# Tuning a minibinder against an actinomycete cupin

The target is a cupin from Actinomycetes, possibly a single domain of the full protein.

Target sequence: MPIHSKSFEEPDERRSPEKTTVDVVKLPGASVARITFQPGWRWSECIRPVVGGESCQVRHVGTLISGEMEVVHDDGAKAHVTRGIAYVIEPGHDAWVVGDEPVVGLEFESQAAETYAKG

Starting binder: SNYEGWTADELLERMRRFVERNGIDQSVFDFHKRLYDEYKRTGDPAVKEKMRKALEFLSLFFN

Predicted complex (target, then binder):
């Protein structure tokens, strides 16, 4: 079967830390997450108590379909992300929802093996 | 990957390998190690549950 699909309304995984919902859909060779952050969300307030660390260590590849976020990297780089902006956010950041609208984003994880010719 | 039923020793070792494999900053492991030490001292099952939840959430975003 060369076409596979699954609704985010029936996710394979769902997690809901403070002001957050993460819905993961797993497809052959790929995972897609829909992430929802409520107004007032900030990684260092809502996620750090769960996972620890000085900053978020996840590399994010995705896009926003609604809402606005600010992102600040440990090195001082900053970005404002809104609907329709695609992003890569390297590990070592904090982020927060701007304004009163929830943020909804889609993030993509390739399941293709990253073959490192040298280890 | 919900890690239910794992021992605190298993959770700590899984986090150690996870942090190492994914190049995650040491402060994440240090947090997990502090939870482990607290659990070993107190036996408080809520502390072990925090270890499990940390792994469960992080594993959504890493291999």
């Amino acid at each position: 079967m060369p076409i596979h699909s699954k609704s985010f309304e029936e996710p394979d995984e769902r997690r809901s830390p403070e002001k957050t919902t993460v819905d993961v859909v797993k497809l052959p060779g790929a995972s897609v997450a829909r992430i929802t952050f409520q107004p007032g969300w900030r990684w260092s307030e809502c996620i750090r108590p769960v996972v620890g660390g000085e900053s978020c260590q996840v590399r994010h590849v995705g896009t926003l379909i609604s809402g606005e976020m600010e992102v600040v990297h440990d090195d001082g780089a900053k970005a404002h992300v809104t609907r329709g902006i695609a992003y890569v956010i390297e590990p070592g950041h904090d982020a927060w929802v701007v304004g009163d609208e929830p943020v909804v984003g889609l993030e993509f994880e390739s399941q293709a093996a990253e073959t490192y010719a040298k280890g | 990957s919900n890690y239910e039923g794992w021992t605190a020793d298993e959770l700590l070792e899984r986090m150690r390998r996870f942090v190492e494999r994914n190049g995650i900053d040491q402060s994440v492991f240090d947090f997990h190690k502090r939870l482990y030490d607290e659990y070993k001292r107190t036996g408080d099952p809520a502390v072990k549950e925090k270890m499990r939840k940390a792994l469960e959430f992080l594993s959504l975003f890493f291999n």

Everything said here about structure and binding comes from computer predictions, with nothing measured at the bench.

## 1. What does p.Leu11Met/p.Lys53Glu do to the starting binder?

The pair is predicted to stabilize the complex, and this variant becomes the current lead. Binder position 11, in helix 1, makes no lasting target contact as leucine or methionine. Position 53, in helix 3, only grazes target Val50 before and after its charge is reversed. The contacts leave the gain unexplained.

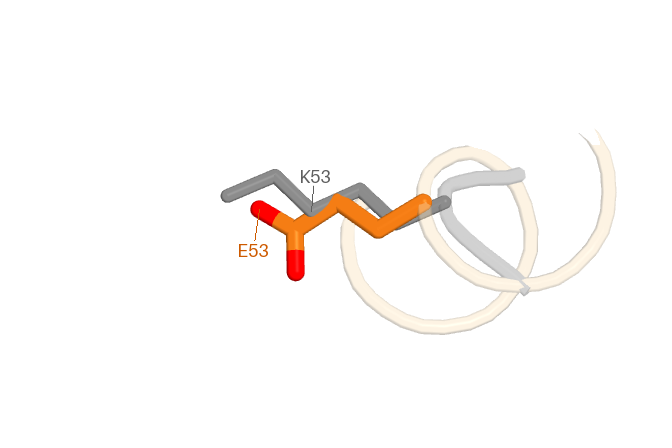
Binder p.Lys53Glu, with the old side chain gray and the new one orange; target residues, blue in these close-ups, are too distant to appear here. Here and below, any dashes link polar atoms that lie close in one sampled model; the text follows the consensus of the predictions, so the two can differ.

## 2. How does the current lead respond to p.Ile24Pro/p.Ser27Asn?

Computed binding goes down sharply, with no reliable placement on the target. In the current lead, the binder's loop residue Ile24 rests against target Gln57, while its Ser27, in helix 2, lies against target Gly53 and Glu54 and hydrogen-bonds to the latter's backbone. Proline may distort the loop, or asparagine may miss that bond. Neither change is kept.

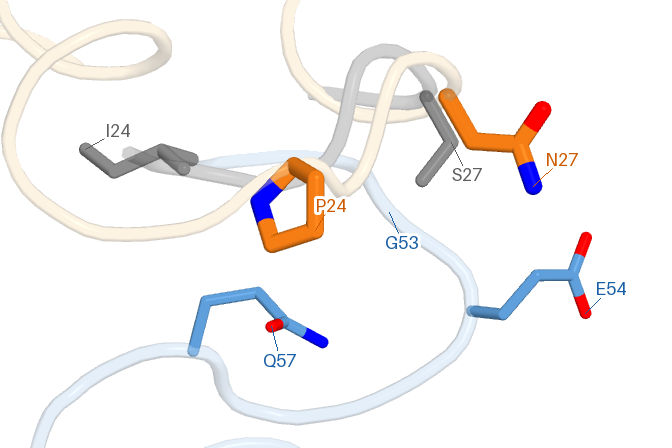
Binder p.Ile24Pro/p.Ser27Asn beside target Gly53, Glu54 and Gln57.

## 3. What happens to helix 2 with p.Val28Pro/p.Phe31Met?

The variant scores far below the current lead and is dropped, its position on the target uncertain. Binder Phe31 normally covers target Val50, Val51 and Gly52, and binder Val28 skims target Val51 through Gly53 and Gln57. Methionine lacks the flat ring, while proline removes a backbone hydrogen-bond donor and could disturb the helix. Either might contribute.

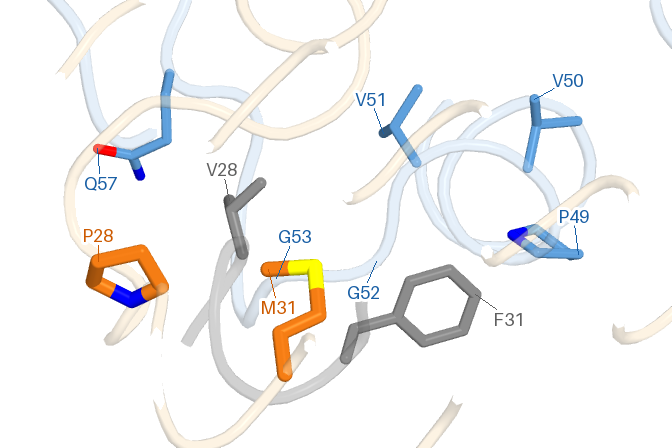
Binder p.Val28Pro/p.Phe31Met laid onto the earlier pose, near target Pro49 through Gly53 and Gln57.

## 4. What comes of p.Phe31Leu/p.Leu58Lys?

By the model, this variant is much less likely to bind, so it is set aside. Binder Phe31 and Leu58 both lean on target Val51, from helices 2 and 3 respectively. The new complex is too uncertain to read, but shrinking one side chain and charging the other plausibly spoils this nonpolar patch.

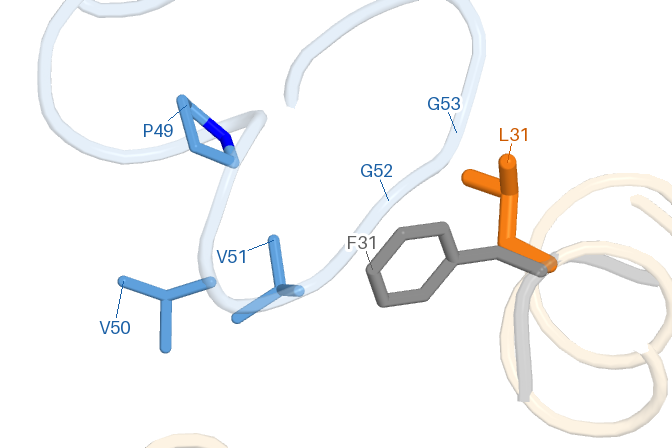
Binder p.Phe31Leu laid onto the earlier pose, beside target Pro49 through Gly53.

## 5. What does p.Leu58Asp/p.Leu60Lys mean for helix 3?

The modelled interface deteriorates badly, leaving no dependable pose, and the current lead stays. Binder Leu58 had covered target Val51, and binder Leu60 had rested on the target's strand residues Glu13, Arg15, Val22 and Val24. Charged groups are costly to strip of water, and valines offer nothing in return, which may explain the loss.

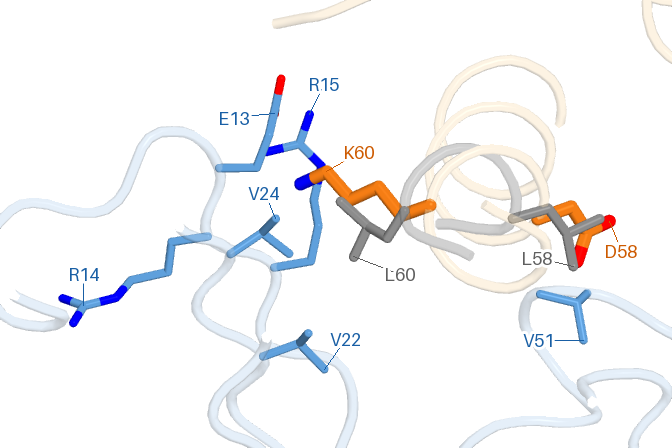
Binder p.Leu58Asp/p.Leu60Lys laid onto the earlier pose, near target Glu13, Arg15, Val22, Val24 and Val51.

## 6. Where does p.Ala54Met/p.Phe61Asn take the design?

These changes are predicted to destabilize the complex severely and are discarded. No trustworthy arrangement emerges. In the current lead, binder Ala54 just reaches target Val50 and Val51, while binder Phe61 sits against target Val22, Ile35 and Val58. Methionine may crowd the first site, and small, polar asparagine seems a poor match for the second.

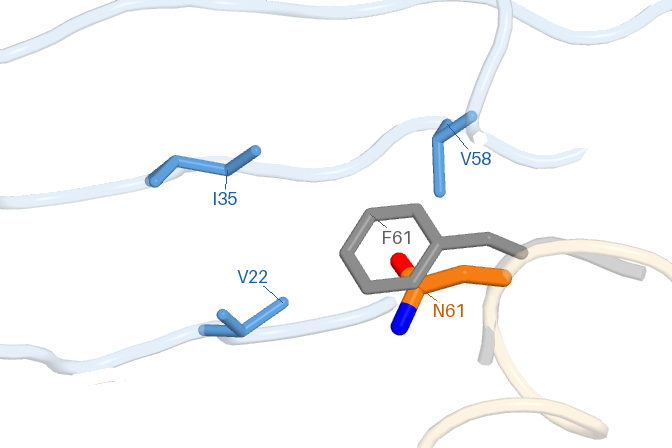
Binder p.Phe61Asn laid onto the earlier pose, beside target Val22, Ile35 and Val58.

## 7. How does the loop before helix 2 take p.Ile24Asp/p.Asp25Thr?

Computed binding falls steeply, and the pair is not kept. Binder Asp24 only brushes target Gln57, where isoleucine had nestled. Binder Thr25 loses the packing and backbone hydrogen bond that Asp25 made with the same glutamine.

The variant does shed the like-charge pairing of binder Asp25 with target Glu54. It also gains a hydrogen bond from binder Ser1 to target Glu13 and a salt bridge from binder Arg21 to target Glu114. These apparently cannot make up for the loosened loop.

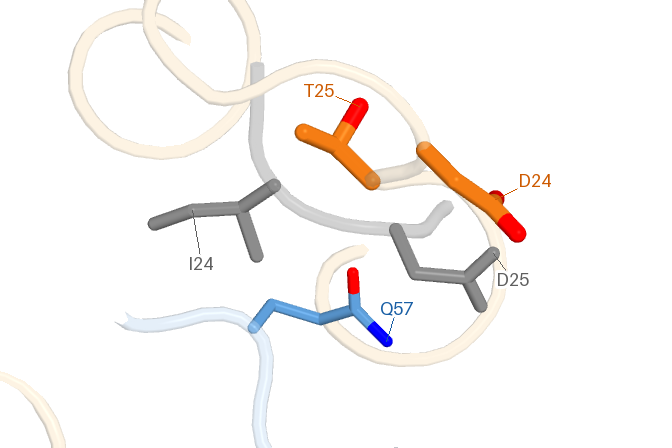
Binder p.Ile24Asp/p.Asp25Thr near target Gln57, with the old binder laid onto the new pose.

## 8. What is the effect of p.Glu53Gln/p.Phe57Ala?

The variant scores well below the current lead, a large drop that leaves no credible pose, and it is rejected. Binder Glu53 hardly reaches target Val50, whereas binder Phe57 spans target Arg15, Pro17, Val22, Ile47 and Val51. Alanine would leave that mostly nonpolar space empty, making it the likelier cause, although the changes are not tested separately.

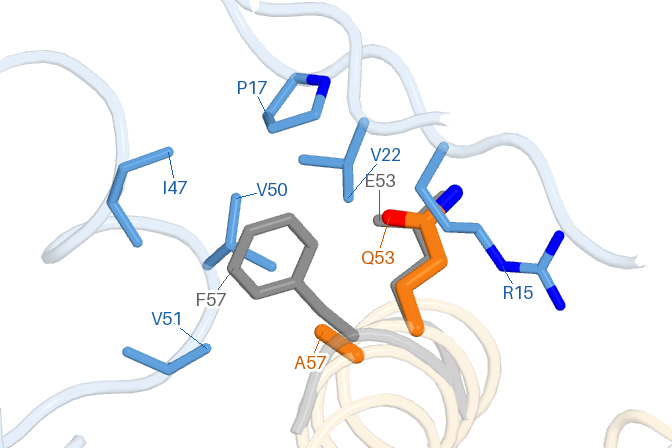
Binder p.Glu53Gln/p.Phe57Ala laid onto the earlier pose, near target Arg15, Pro17, Val22, Ile47, Val50 and Val51.

## 9. How does p.Phe31Met/p.Glu56Asp compare?

The modelled interface deteriorates, so the current lead holds. Binder Met31 keeps target Val51 and Gly52 but loses Val50. The shorter binder Asp56 retains the salt bridge to target Arg15 without glutamate's packing against it. Binder Ser27 also slips off target Gly53, and binder Leu60 off target Val24. Preserving chemical character seems insufficient when the shape changes.

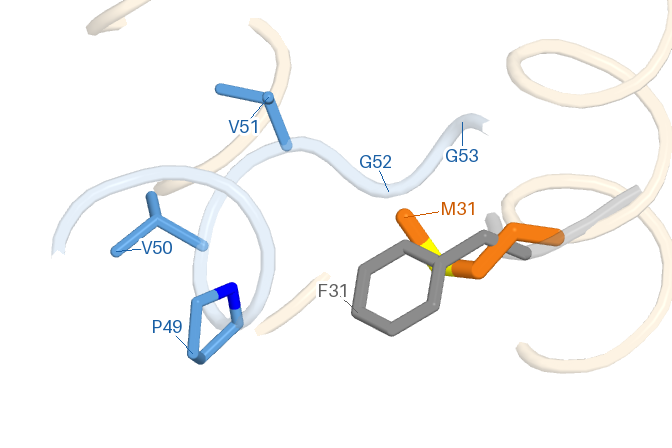
Binder p.Phe31Met beside target Pro49 through Gly53.

## 10. What follows from p.Ala54Ser/p.Leu58Gln?

Computed binding is about the same, and the pair is not adopted. Binder Ser54 hydrogen-bonds to the backbone of target Val50, which alanine only grazed, and binder Gln58 lies against target Val51 as leucine did. Meanwhile, binder Leu60 loses target Val24 and binder Phe61 loses target Ile35, so gains and losses may cancel. At least alongside Ser54, position 58 accepts a neutral polar side chain.

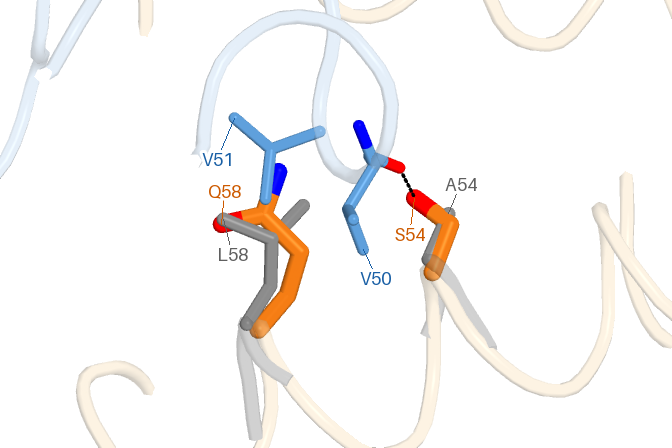
Binder p.Ala54Ser/p.Leu58Gln beside target Val50 and Val51.

## 11. What does p.Ser1Gln/p.Phe18Met bring?

This variant is more likely to bind, by the model, and takes over as the current lead. Binder Ser1 had only skimmed target Glu13 and Arg15, whereas Gln1 forms a backbone hydrogen bond with that arginine. Binder position 18, in helix 1, has no persistent target contact either way.

The new bond may help, but the pairing prevents firm credit. The gain comes even though binder Leu60 loses target Val24 and binder Phe61 loses target Val22 and Ile35, suggesting that those contacts are dispensable.

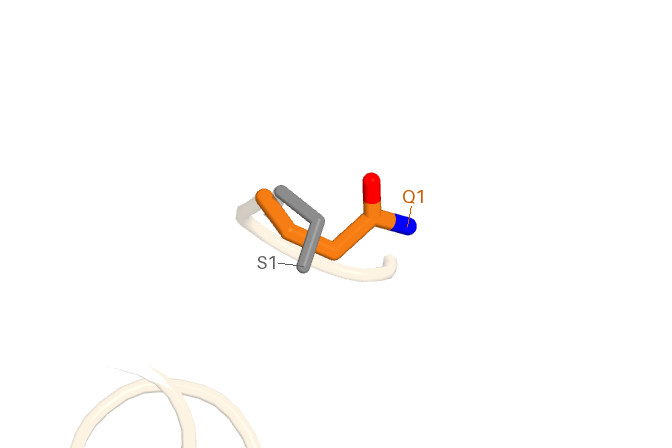
Binder p.Ser1Gln, with no target residue near enough to draw.

## 12. How does the interface respond to p.Phe31His/p.Phe62Lys?

The pair is predicted to destabilize the complex greatly and is left behind, with no convincing pose. Binder Phe31 had covered target Val50 through Gly52, and binder Phe62, in the tail, had rested on target Gln57 and Val58. Histidine's smaller, more polar ring and lysine's charge could each weaken this largely nonpolar packing.

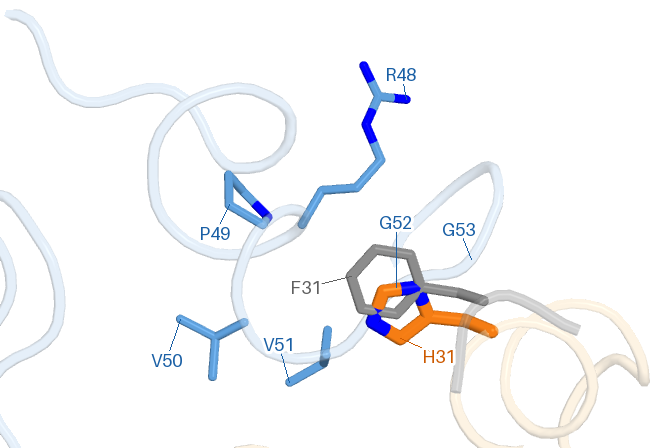
Binder p.Phe31His beside target Arg48 through Gly53.

## 13. What results from p.Gln1Asn/p.Phe31Val?

The design scores far below the current lead and goes no further. Binder Asn1 preserves the backbone hydrogen bond to target Arg15. Binder Val31, however, reaches only target Gly52, giving up Val50 and Val51. Nearby, binder Ser27 loses its contact with target Gly53 and its bond to the backbone of target Glu54. This pattern points toward the missing ring, which may also help seat helix 2.

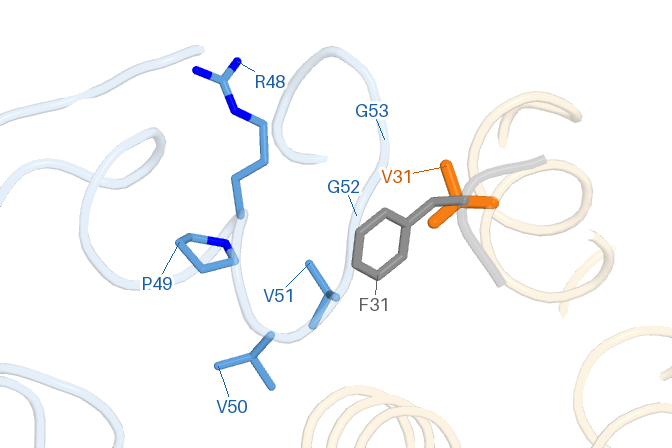
Binder p.Phe31Val beside target Arg48 through Gly53.

## 14. What difference does p.Ile24Leu/p.His32Tyr make?

The modelled interface improves, and both changes enter the current lead. Binder Leu24 touches target Gln57 more lightly than isoleucine did, and binder position 32, in helix 2, has no stable target contact as histidine or tyrosine. The contacts do not account for the gain. Since Asp24 also only brushed target Gln57, close packing at that position alone is unlikely to explain step 7.

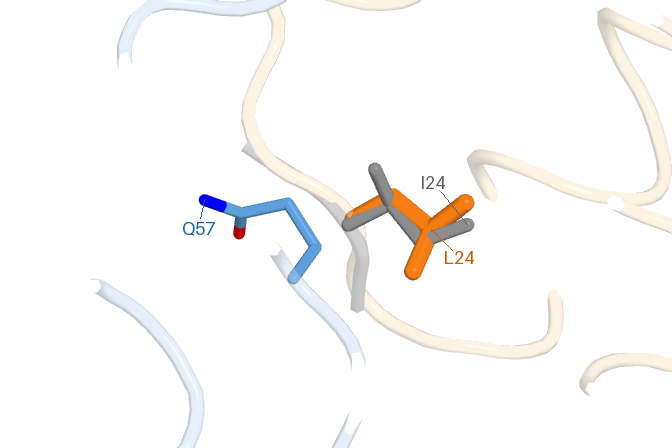
Binder p.Ile24Leu beside target Gln57.

## 15. How does the design fare with p.Phe31Ile/p.Phe61Met?

Computed binding drops a long way, the placement becomes unreliable, and the current lead remains. Binder Phe31 had lain across target Val50 through Gly52, and binder Phe61 against target Val58. Both replacements are hydrophobic, so the loss suggests that size and shape matter at one or both sites.

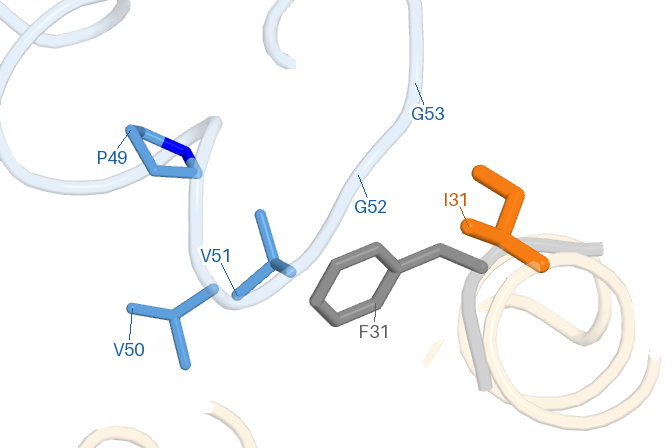
Binder p.Phe31Ile beside target Pro49 through Gly53.

## 16. What does p.Glu38Asp/p.Lys50Arg do?

The variant scores about level with the current lead and is not carried forward. Binder position 38, in helix 2, makes no regular target contact with either acid. In helix 3, binder Arg50 just brushes target Pro49, where lysine had no lasting contact. Keeping the same charges outside the main interface plausibly changes little.

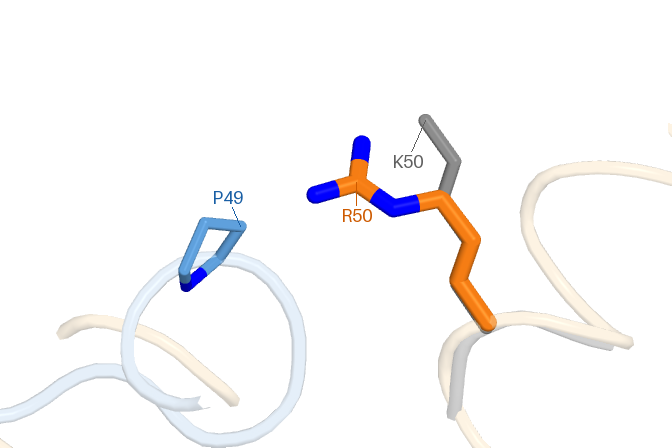
Binder p.Lys50Arg beside target Pro49.

## 17. What comes of p.Ser27Pro/p.Phe62Leu?

Predicted binding is essentially unchanged, so the current lead stands. Binder Pro27 leans on target Glu54, giving up serine's hydrogen bond and its contact with target Gly53. Binder Leu62 keeps target Val58 but loses Gln57.

Elsewhere, binder Asp25 trades its backbone bond to target Gln57 for another hydrogen bond to that residue and escapes the like charge of target Glu54. Binder Leu60 and Phe61 regain target Val24 and Val22 respectively, while binder Phe57 loses target Arg15. These shifts may balance out. Serine's bond is evidently replaceable here, so its loss alone may not explain step 2.

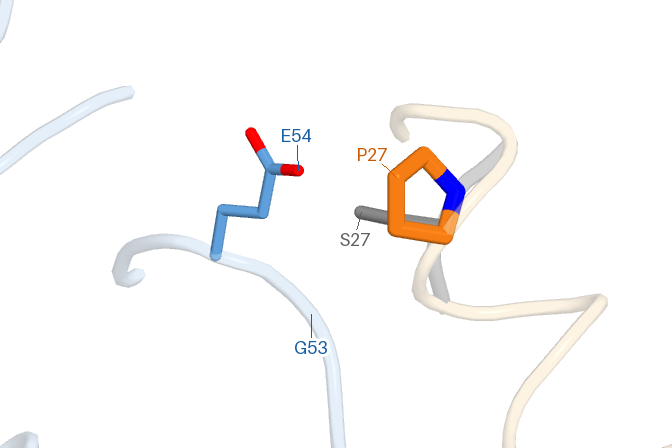
Binder p.Ser27Pro beside target Gly53 and Glu54.

## What does this target want from a binder?

The best design is the one from step 14, carrying p.Ser1Gln/p.Leu11Met/p.Phe18Met/p.Ile24Leu/p.His32Tyr/p.Lys53Glu. It scores far above the starting binder and has a confidently modelled interface.

Final binder: QNYEGWTADEMLERMRRMVERNGLDQSVFDFYKRLYDEYKRTGDPAVKEKMREALEFLSLFFN

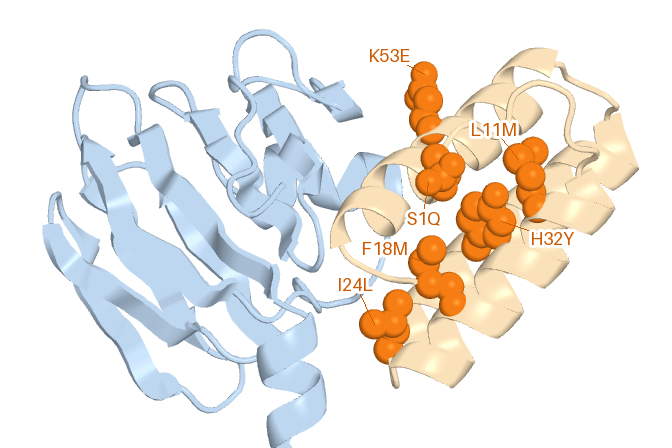
The final complex, with the target pale blue, the binder pale orange and the side chains that differ from the start as orange spheres.

The predictions favor keeping the hydrophobic center, as all the retained changes lie at its edge or away from the target. That means binder Phe31 over target Val50 through Gly52, and binder Phe57 among target Arg15, Pro17, Val22, Ile47 and Val51. Around them, binder Leu58 covers target Val51, binder Leu60 meets target Glu13, Arg15 and Val22, and binder Phe61 and Phe62 cover target Val58. Every variant lacking phenylalanine at 31, 57 or 61 scores lower, though each carries a second change.

At the rim, the predictions favor binder Glu56 for both salt bridging and packing with target Arg15, and a hydrogen bond from binder Asp25 to target Gln57. Binder Gln1 adds backbone hydrogen bonds with target Glu13 and Arg15, and binder Ser27 bonds to the backbone of target Glu54. There is some latitude: the binder tolerates Ser54 with Gln58, and Pro27 with Leu62.

The models argue against shrinking the central rings, putting charges at binder positions 58, 60 or 62, or giving up the loop's hold on target Gln57.